# Reading the interface between a minibinder and a UspA domain

The starting design is a 67-residue minibinder that lays a strand and a helix against its target, a UspA domain-containing protein.

Target: MREDTMKIMIAYDGSRNAKLALAQVVNMFRCNQPLLVLVGVVENPLDATDNNETLFQQEHDEVKQHLQEGVAFAIGEGFQAEYLLAEGDARKMLLQSIRKLSPDLLVIARHSHQPDGGIIAKSLTYFVDELDYMTFGSVSSFLARRAECPLLILPSP

Starting binder: SPAAYGIGGGAEIVPPPPMLSPEFRRRVDASYERIAARAPDDEASKERAAEELLHEVLALFREEKRQ

Co-folded model of the target and the binder:
């Protein structure tokens, strides 16, 4: 990679808001030709039952597919793009990704007041906490205090 | 709370606290003041101004990283 290539990290869970954020980044940076790195995090359940393990694997496969589709979209728009898929606490894993990637810009989507359906349908145990955790408040506030790069927060419809 | 600089459509830019030198912060503030002062009130002009601010913040941040 050339030293002058801008690197943009995008927190990407495949939600409608994340897809819109990716499209906005593509439009805003078309002339800059940055490397786009989409980062998704799949959180482990608090307890490990057979049912929870099956749901976790399904979510893992879905997030992976969303990341692959997002990367394919960015490549189709003429960008260099990659993805990272991590397992663990979303705040911790995103911070570790920032430290590893040393991006010039972190992009996240602002929370939606209406769920996009995917997360609620997959988790009965942590729906309320997962929705609040995925809102603009907790994850973006944590990253705003600890990120070592500028943070761009894009609105949700 | 960290400073936030709005861009069109409710988007926000948050400069990184650990990388902020007093000089970096002054330059970001100066860029915001200059760009905001000359932007007309229509939405398209506000969006262009916000994109310009974002690109200036990124350029300043990359300069800070190289030092």
């Amino acid at each position: 990679m050339r030293e002058d290539t801008m690197k943009i990290m995008i927190a990407y869970d495949g939600s409608r808001n994340a897809k819109l954020a990716l499209a906005q980044v593509v439009n805003m940076f078309r002339c800059n030709q940055p490397l786009l790195v989409l980062v998704g995090v799949v959180e482990n359940p608090l307890d490990a039952t057979d049912n929870n393990e099956t749901l976790f694997q399904q979510e893992h496969d879905e997030v992976k597919q969303h990341l692959q589709e997002g990367v394919a979209f960015a490549i189709g728009e003429g960008f260099q793009a990659e993805y990272l898929l991590a397992e663990g606490d979303a705040r911790k894993m995103l911070l570790q990704s920032i430290r590893k990637l040393s991006p010039d810009l972190l992009v996240i989507a602002r929370h939606s007041h209406q769920p996009d359906g995917g997360i609620i349908a997959k988790s009965l145990t942590y729906f309320v906490d997962e929705l609040d955790y995925m809102t603009f408040g907790s994850v973006s506030s944590f990253l705003a205090r600890r990120a070592e790069c500028p943070l761009l927060i894009l609105p949700s419809p | 709370s960290p400073a936030a600089y709005g861009i069109g459509g409710g988007a926000e830019i948050v400069p990184p606290p650990p990388m902020l030198s007093p000089e970096f912060r002054r330059r970001v503030d100066a860029s915001y003041e200059r760009i905001a002062a000359r932007a007309p009130d229509d939405e398209a002009s506000k969006e262009r101004a916000a994109e310009e601010l974002l690109h200036e913040v990124l350029a300043l941040f990359r300069e800070e990283k190289r030092q």

The binder's Glu12 and Val14 pair backbones with target Ile153 and Leu151, and Glu12 forms a salt bridge with target Arg110. On the binder's second helix, Leu54, Leu58 and Phe61 cover a patch including target Phe29, Leu105 and Pro150, while binder Arg62 and Lys65 meet the negative charge of target Asp104.

All structures and binding effects here are computed predictions, not laboratory measurements. Each mutant is compared with the reference, the best binder so far.

## Mutant 1

Q: What happens on changing proline 16 to asparagine, proline 17 to phenylalanine and valine 57 to leucine?

A: Predicted binding is far stronger, and this becomes the reference. Asn16 replaces proline's nonpolar contacts with hydrogen bonds to the backbone of target Ala147 and Cys149. Phe17 reaches target Pro150, which binder position 57 releases. The pose also shifts, and no mutation can take sole credit.

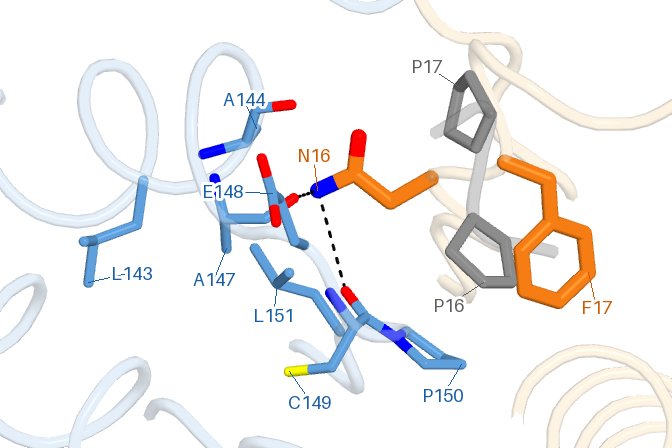
Proline 16 to asparagine and proline 17 to phenylalanine near target Ala147, Cys149 and Pro150, with old side chains gray, new ones orange and target residues blue. Dashes in these pictures mark polar contacts in a single prediction; the text goes by what most predictions agree on, which may be fewer bonds.

## Mutant 2

Q: How about serine 1 to valine, proline 2 to methionine and alanine 4 to glutamine?

A: The mutant ranks worse. These previously loose positions now engage target Ser123, Leu124, Thr125, Ala144 and Arg145. However, the binder shifts, its Glu12 leaving target Tyr126 and its Val14 losing packing against target Leu151, which may outweigh the gains.

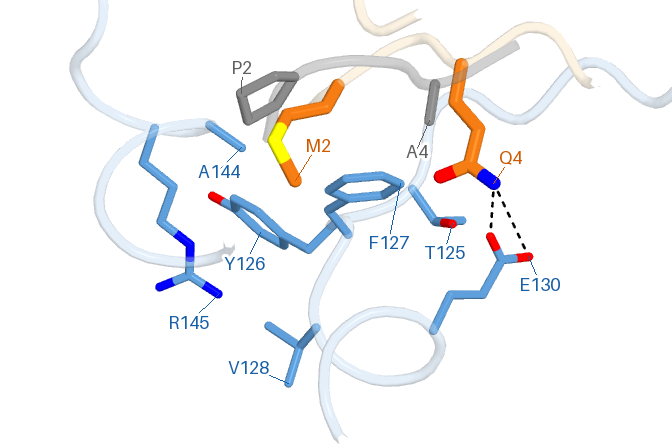
Proline 2 to methionine and alanine 4 to glutamine near target Thr125, Ala144 and Arg145.

## Mutant 3

Q: What follows from isoleucine 13 to threonine with glutamate 51 to glutamine?

A: Predicted binding is far weaker. Thr13 loses isoleucine's faint contact with the target strand, and binder position 51 leaves target Met28 for Glu69 and Phe73. The pose is a different one, so these contacts probably reflect displacement more than they explain it.

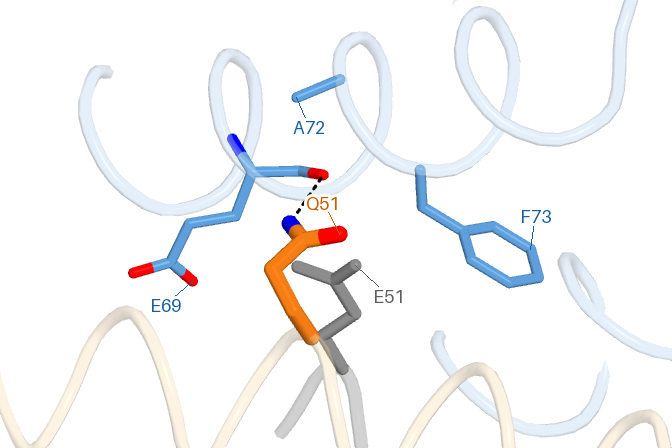
Glutamate 51 to glutamine near target Glu69 and Phe73, with the old binder overlaid on the new pose.

## Mutant 4

Q: What does methionine 19 to isoleucine do alone?

A: It is predicted to bind more weakly. Neither side chain holds a consistent target contact, so there is no direct explanation. Branching near the backbone may reshape the loop: the pose shifts, and binder Phe61 and Lys65 lose target Asp104 and Ser102, respectively.

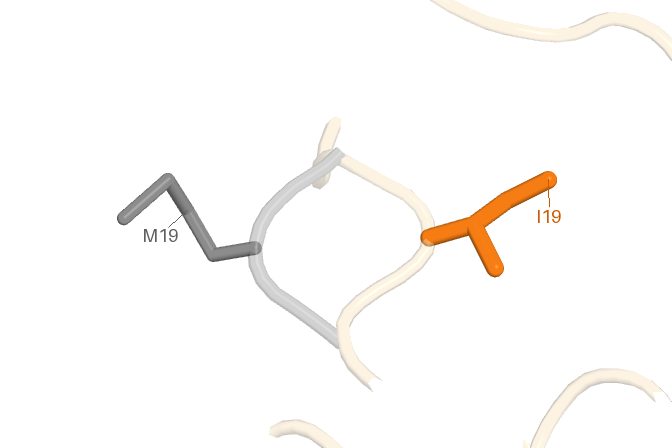
Methionine 19 to isoleucine, with the old binder overlaid on the new pose and no target residue near enough to draw.

## Mutant 5

Q: Where do asparagine 16 to leucine, phenylalanine 17 to valine and lysine 46 to alanine leave the design?

A: It ranks worse. Leu16 lies along target residues 147 to 149, but its side chain cannot make asparagine's hydrogen bonds, and the smaller Val17 misses target Pro150. Either loss could matter. Binder position 46 stays off the interface.

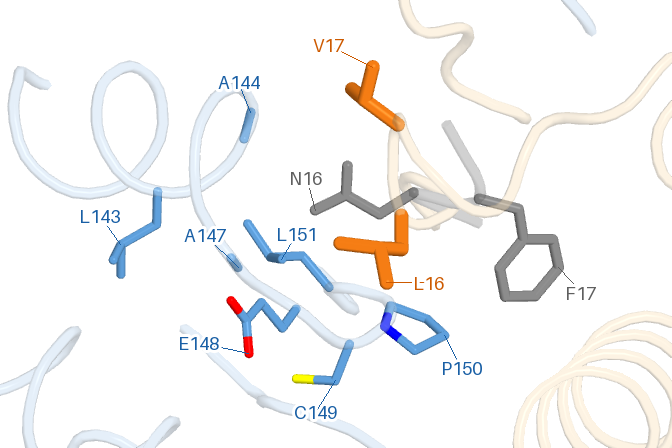
Asparagine 16 to leucine and phenylalanine 17 to valine beside target Ala147 through Pro150.

## Mutant 6

Q: And asparagine 16 to serine by itself?

A: Predicted binding is much weaker. The binder cannot be placed reliably, so there are no new contacts to interpret. Serine may be too short to reproduce asparagine's bonds to target Ala147 and Cys149 in this version of the loop.

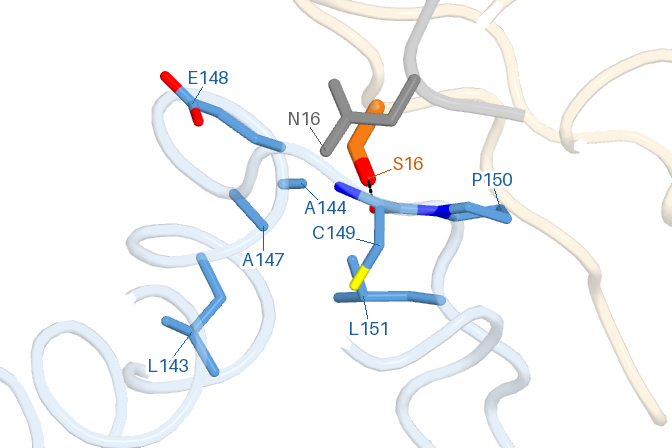
Asparagine 16 to serine near target Ala147, Cys149 and Leu151.

## Mutant 7

Q: What if asparagine 16 to serine comes with proline 15 to leucine and phenylalanine 61 to tryptophan?

A: This mutant is predicted to bind more tightly and becomes the reference. In a shifted pose, Leu15 meets target Leu152, Ser16 pairs backbones with target Leu151, and Trp61 keeps only target Pro150 among phenylalanine's partners. Removing proline may free the strand to pair further, though no mutation is isolated. Serine's effect apparently depends on its company.

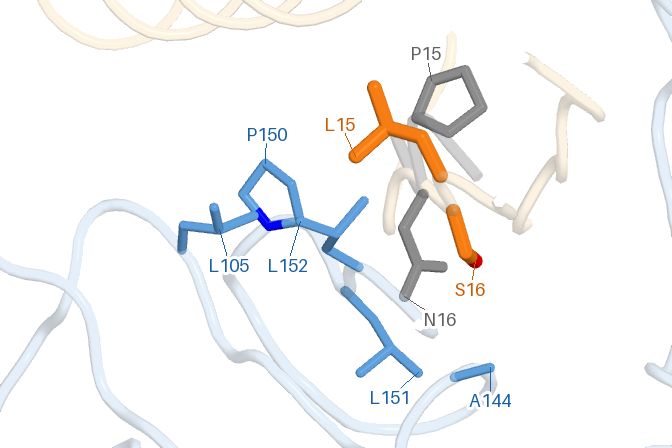
Asparagine 16 to serine and proline 15 to leucine near target Leu151 and Leu152, with the old binder overlaid on the new pose.

## Mutant 8

Q: How does glutamate 52 to arginine fare alongside tryptophan 61 to phenylalanine?

A: The pair ranks worse. Binder position 52 has no lasting contact either way. Phe61 touches more target residues than tryptophan does, but the binder shifts, its Ile13 leaving target Leu154 and Pro155 and its Val14 losing a backbone bond to target Ile153. Gains on the helix may come at the strand's expense.

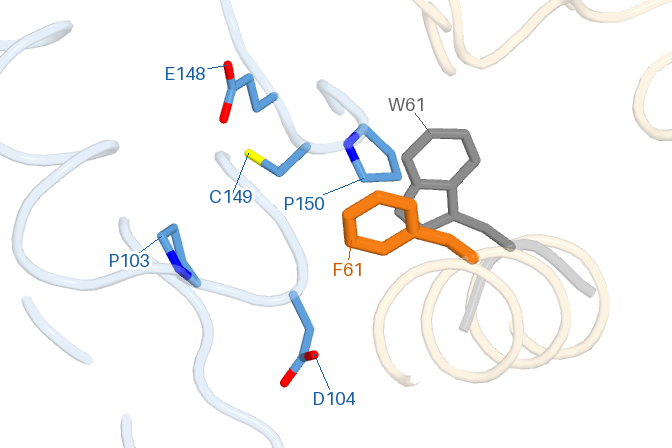
Tryptophan 61 to phenylalanine beside target Asp104, Cys149 and Pro150.

## Mutant 9

Q: What comes of phenylalanine 17 to proline and lysine 65 to arginine?

A: Predicted binding is stronger, and both mutations enter the reference. As the pose adjusts, binder position 17 moves from target Pro150 to Arg145. Where lysine has no stable partner, Arg65 forms a salt bridge with target Asp104 and bonds to the backbone of target Ser102 and Pro103. Arginine's broad charged tip can serve several acceptors at once, which plausibly helps.

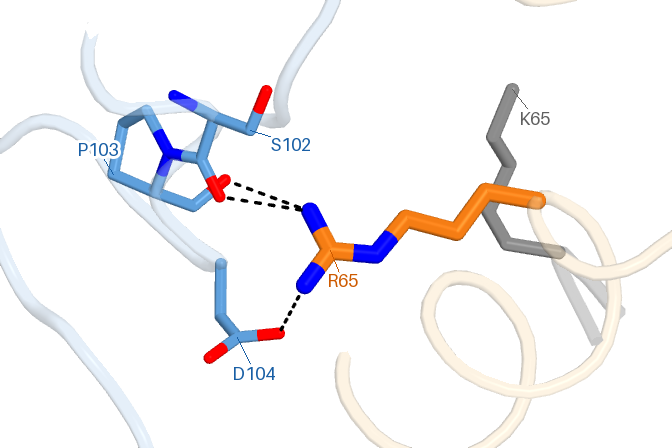
Lysine 65 to arginine beside target Ser102, Pro103 and Asp104.

## Mutant 10

Q: Take alanine 11 to threonine, methionine 19 to tryptophan and tryptophan 61 to lysine: what happens?

A: The design ranks far worse. Binder position 11 remains peripheral, and Trp19 keeps methionine's partners, but Lys61 gives up target Cys149 and Pro150. Losing aromatic cover there is a plausible cause, although binder Val14 and Ser16 also shed contacts.

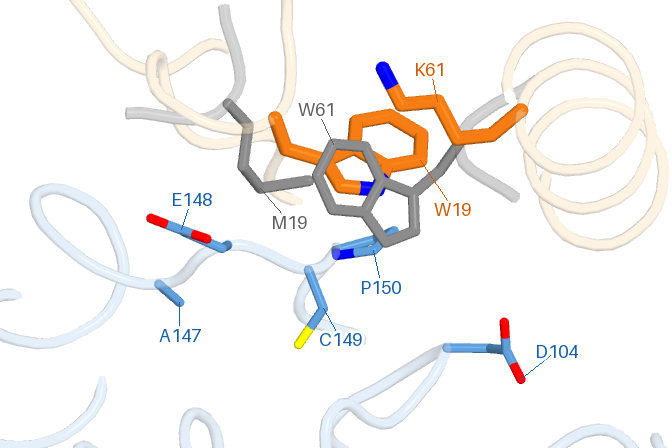
Methionine 19 to tryptophan and tryptophan 61 to lysine around target Glu148, Cys149 and Pro150.

## Mutant 11

Q: What is the effect of leucine 54 to phenylalanine?

A: It is predicted to bind more tightly and is carried forward as the reference. Phe54 retains target Leu152 and exchanges target Phe29 for Met28, which binder His55 now also leans against. This mutation stands alone, so the gain belongs to it. The broad ring probably fits this nonpolar surface better.

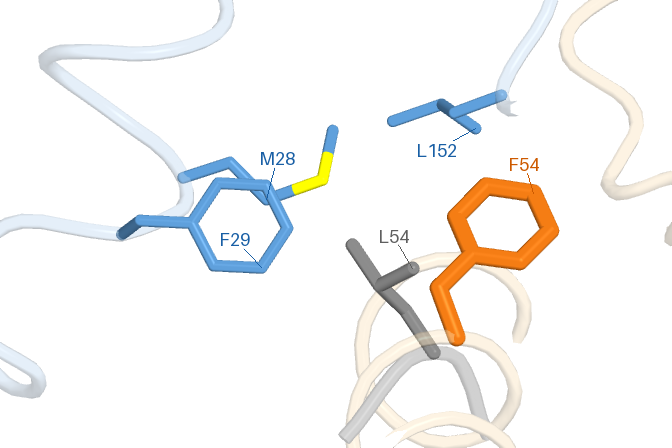
Leucine 54 to phenylalanine among target Met28, Phe29 and Leu152.

## Mutant 12

Q: How do proline 2 to glutamate and phenylalanine 54 to methionine compare with the reference?

A: Predicted binding is far weaker. Glu2 only grazes target Ala144 and Arg145, where proline rests firmly. Met54 reaches more target residues than phenylalanine, adding Phe29 and Leu105, but a flexible chain may substitute poorly for a rigid ring. Either mutation could be responsible.

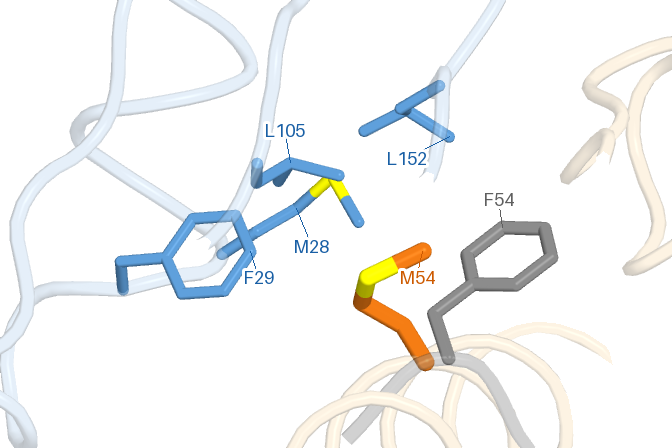
Phenylalanine 54 to methionine among target Met28, Phe29, Leu105 and Leu152.

## Mutant 13

Q: What about glycine 10 to glutamate, phenylalanine 54 to threonine and arginine 66 to histidine?

A: This ranks far worse. Glu10 preserves the backbone bond to target Arg110 and adds target Pro155, while binder position 66 remains unengaged. Small, polar Thr54 loses target Leu152, a likely cost, though giving up glycine's flexibility could also contribute.

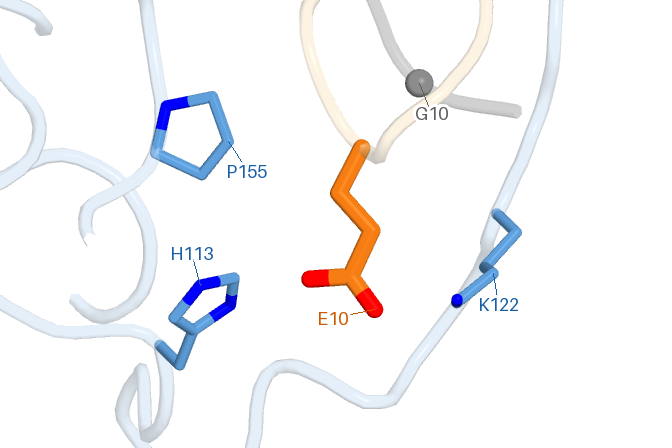
Glycine 10 to glutamate near target His113, Lys122 and Pro155.

## Mutant 14

Q: What results from proline 18 to histidine, methionine 19 to phenylalanine and histidine 55 to glutamine?

A: The mutant is predicted to bind much more weakly. His18 still meets target Glu148, but Phe19 loses target Cys149 and Pro150. Gln55 keeps a hydrogen bond to target Asn32 while losing target Met28 and Phe29. Two patches thin out together, and their effects cannot be separated.

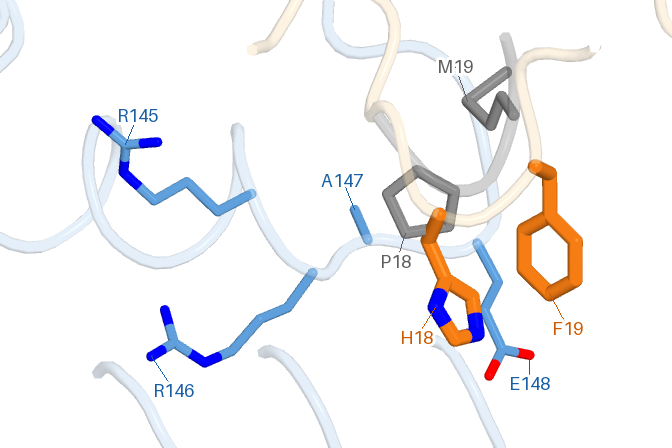
Methionine 19 to phenylalanine and proline 18 to histidine near target Glu148, with the old binder overlaid on the new pose.

## Mutant 15

Q: Where does proline 2 to serine with valine 14 to isoleucine land?

A: Predicted binding is essentially unchanged, and the reference stays. Despite a shift in pose, Ile14 keeps all of valine's contacts, as suits a similar branched side chain. Ser2 trades packing against target Ala144 and Arg145 for contact with target Val128 and a bond to the Ala144 backbone.

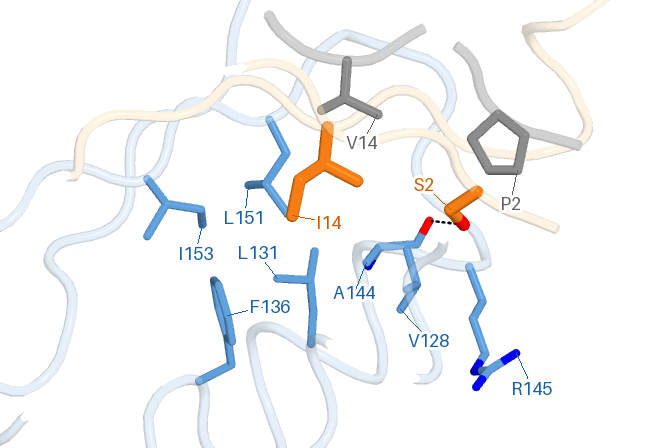
Valine 14 to isoleucine and proline 2 to serine near target Val128, Ala144 and Ile153.

## Mutant 16

Q: What do proline 18 to alanine, methionine 19 to isoleucine and phenylalanine 54 to leucine do together?

A: They weaken predicted binding. Ala18 only skims target Glu148, while Ile19 retains methionine's partners. Leu54 still reaches target Met28 and Leu152, but in the shifted pose binder Glu51 and His55 lose their packing against that methionine. This agrees with the earlier preference for phenylalanine over leucine.

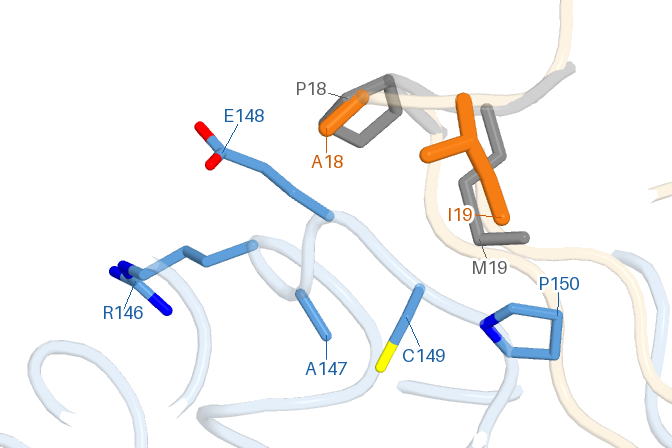
Methionine 19 to isoleucine and proline 18 to alanine near target Glu148 through Pro150, with the old binder overlaid on the new pose.

## Mutant 17

Q: And methionine 19 to isoleucine with phenylalanine 54 to leucine and tryptophan 61 to tyrosine?

A: The combination ranks worse. All three positions keep their partners, and Tyr61 adds target Asp104 and a bond to the backbone of target Glu148. The pose shifts, however, and binder Ile13 and Val14 lose packing against target Pro150 and Ile153. Tyrosine's own effect is unclear, since each companion mutation is disfavored in an earlier single comparison.

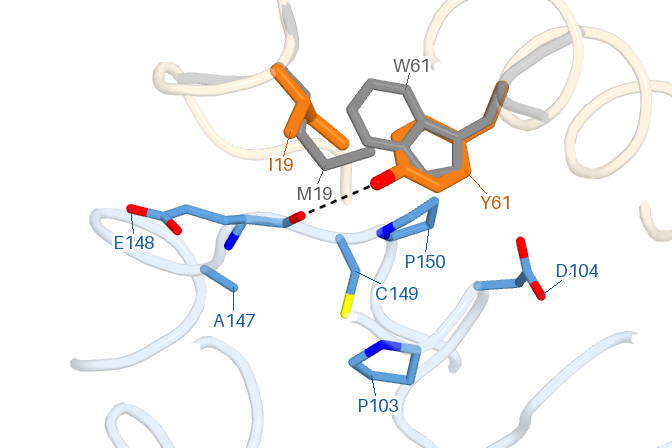
Tryptophan 61 to tyrosine and methionine 19 to isoleucine near target Asp104, Glu148 and Pro150, with the old binder overlaid on the new pose.

## What the target asks of a binder

Mutant 11 is the best overall and ranks far better than the start. It differs by Leu15, Ser16, Phe54, Leu57, Trp61 and Arg65, and its interface is predicted with confidence.

Final binder: SPAAYGIGGGAEIVLSPPMLSPEFRRRVDASYERIAARAPDDEASKERAAEELFHELLALWREERRQ

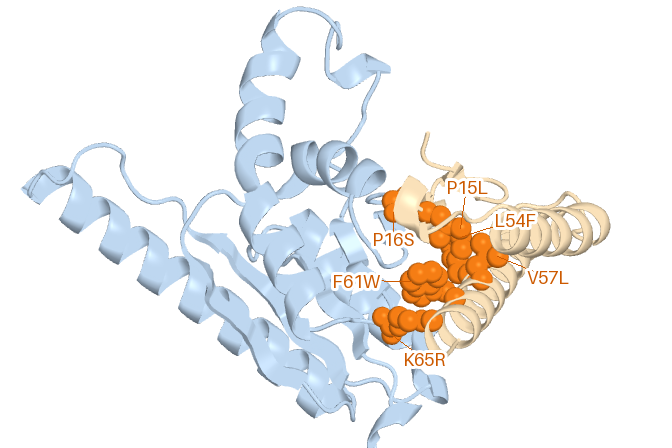
The whole final complex, with the target pale blue, the binder pale orange and side chains that differ from the start as orange spheres.

The predictions favor a binder strand paired with target Leu151 and Ile153, with binder Glu12 facing target Arg110 and a branched nonpolar residue at binder position 14. The following loop fares best with a hydrogen-bonding residue at 16, with serine favored only alongside Leu15 and Trp61, and with Met19 lying over target Glu148 to Pro150.

On the binder's helix, the clearest preference is phenylalanine at 54, against target Met28 and Leu152. Combined mutations also point to histidine at 55 near target Met28 and Phe29, a large aromatic at 61 over target Pro150, and arginine at 65 beside target Asp104. Binder Leu58 and Arg62 supply nonpolar and charged contacts but, like Glu12, are never varied.

The predictions disfavor isoleucine at binder position 19 and, less certainly, a nonpolar residue at 16, a small or flexible one at 54, and lysine at 61. They also caution against adding local contacts while loosening the strand's hold on the target.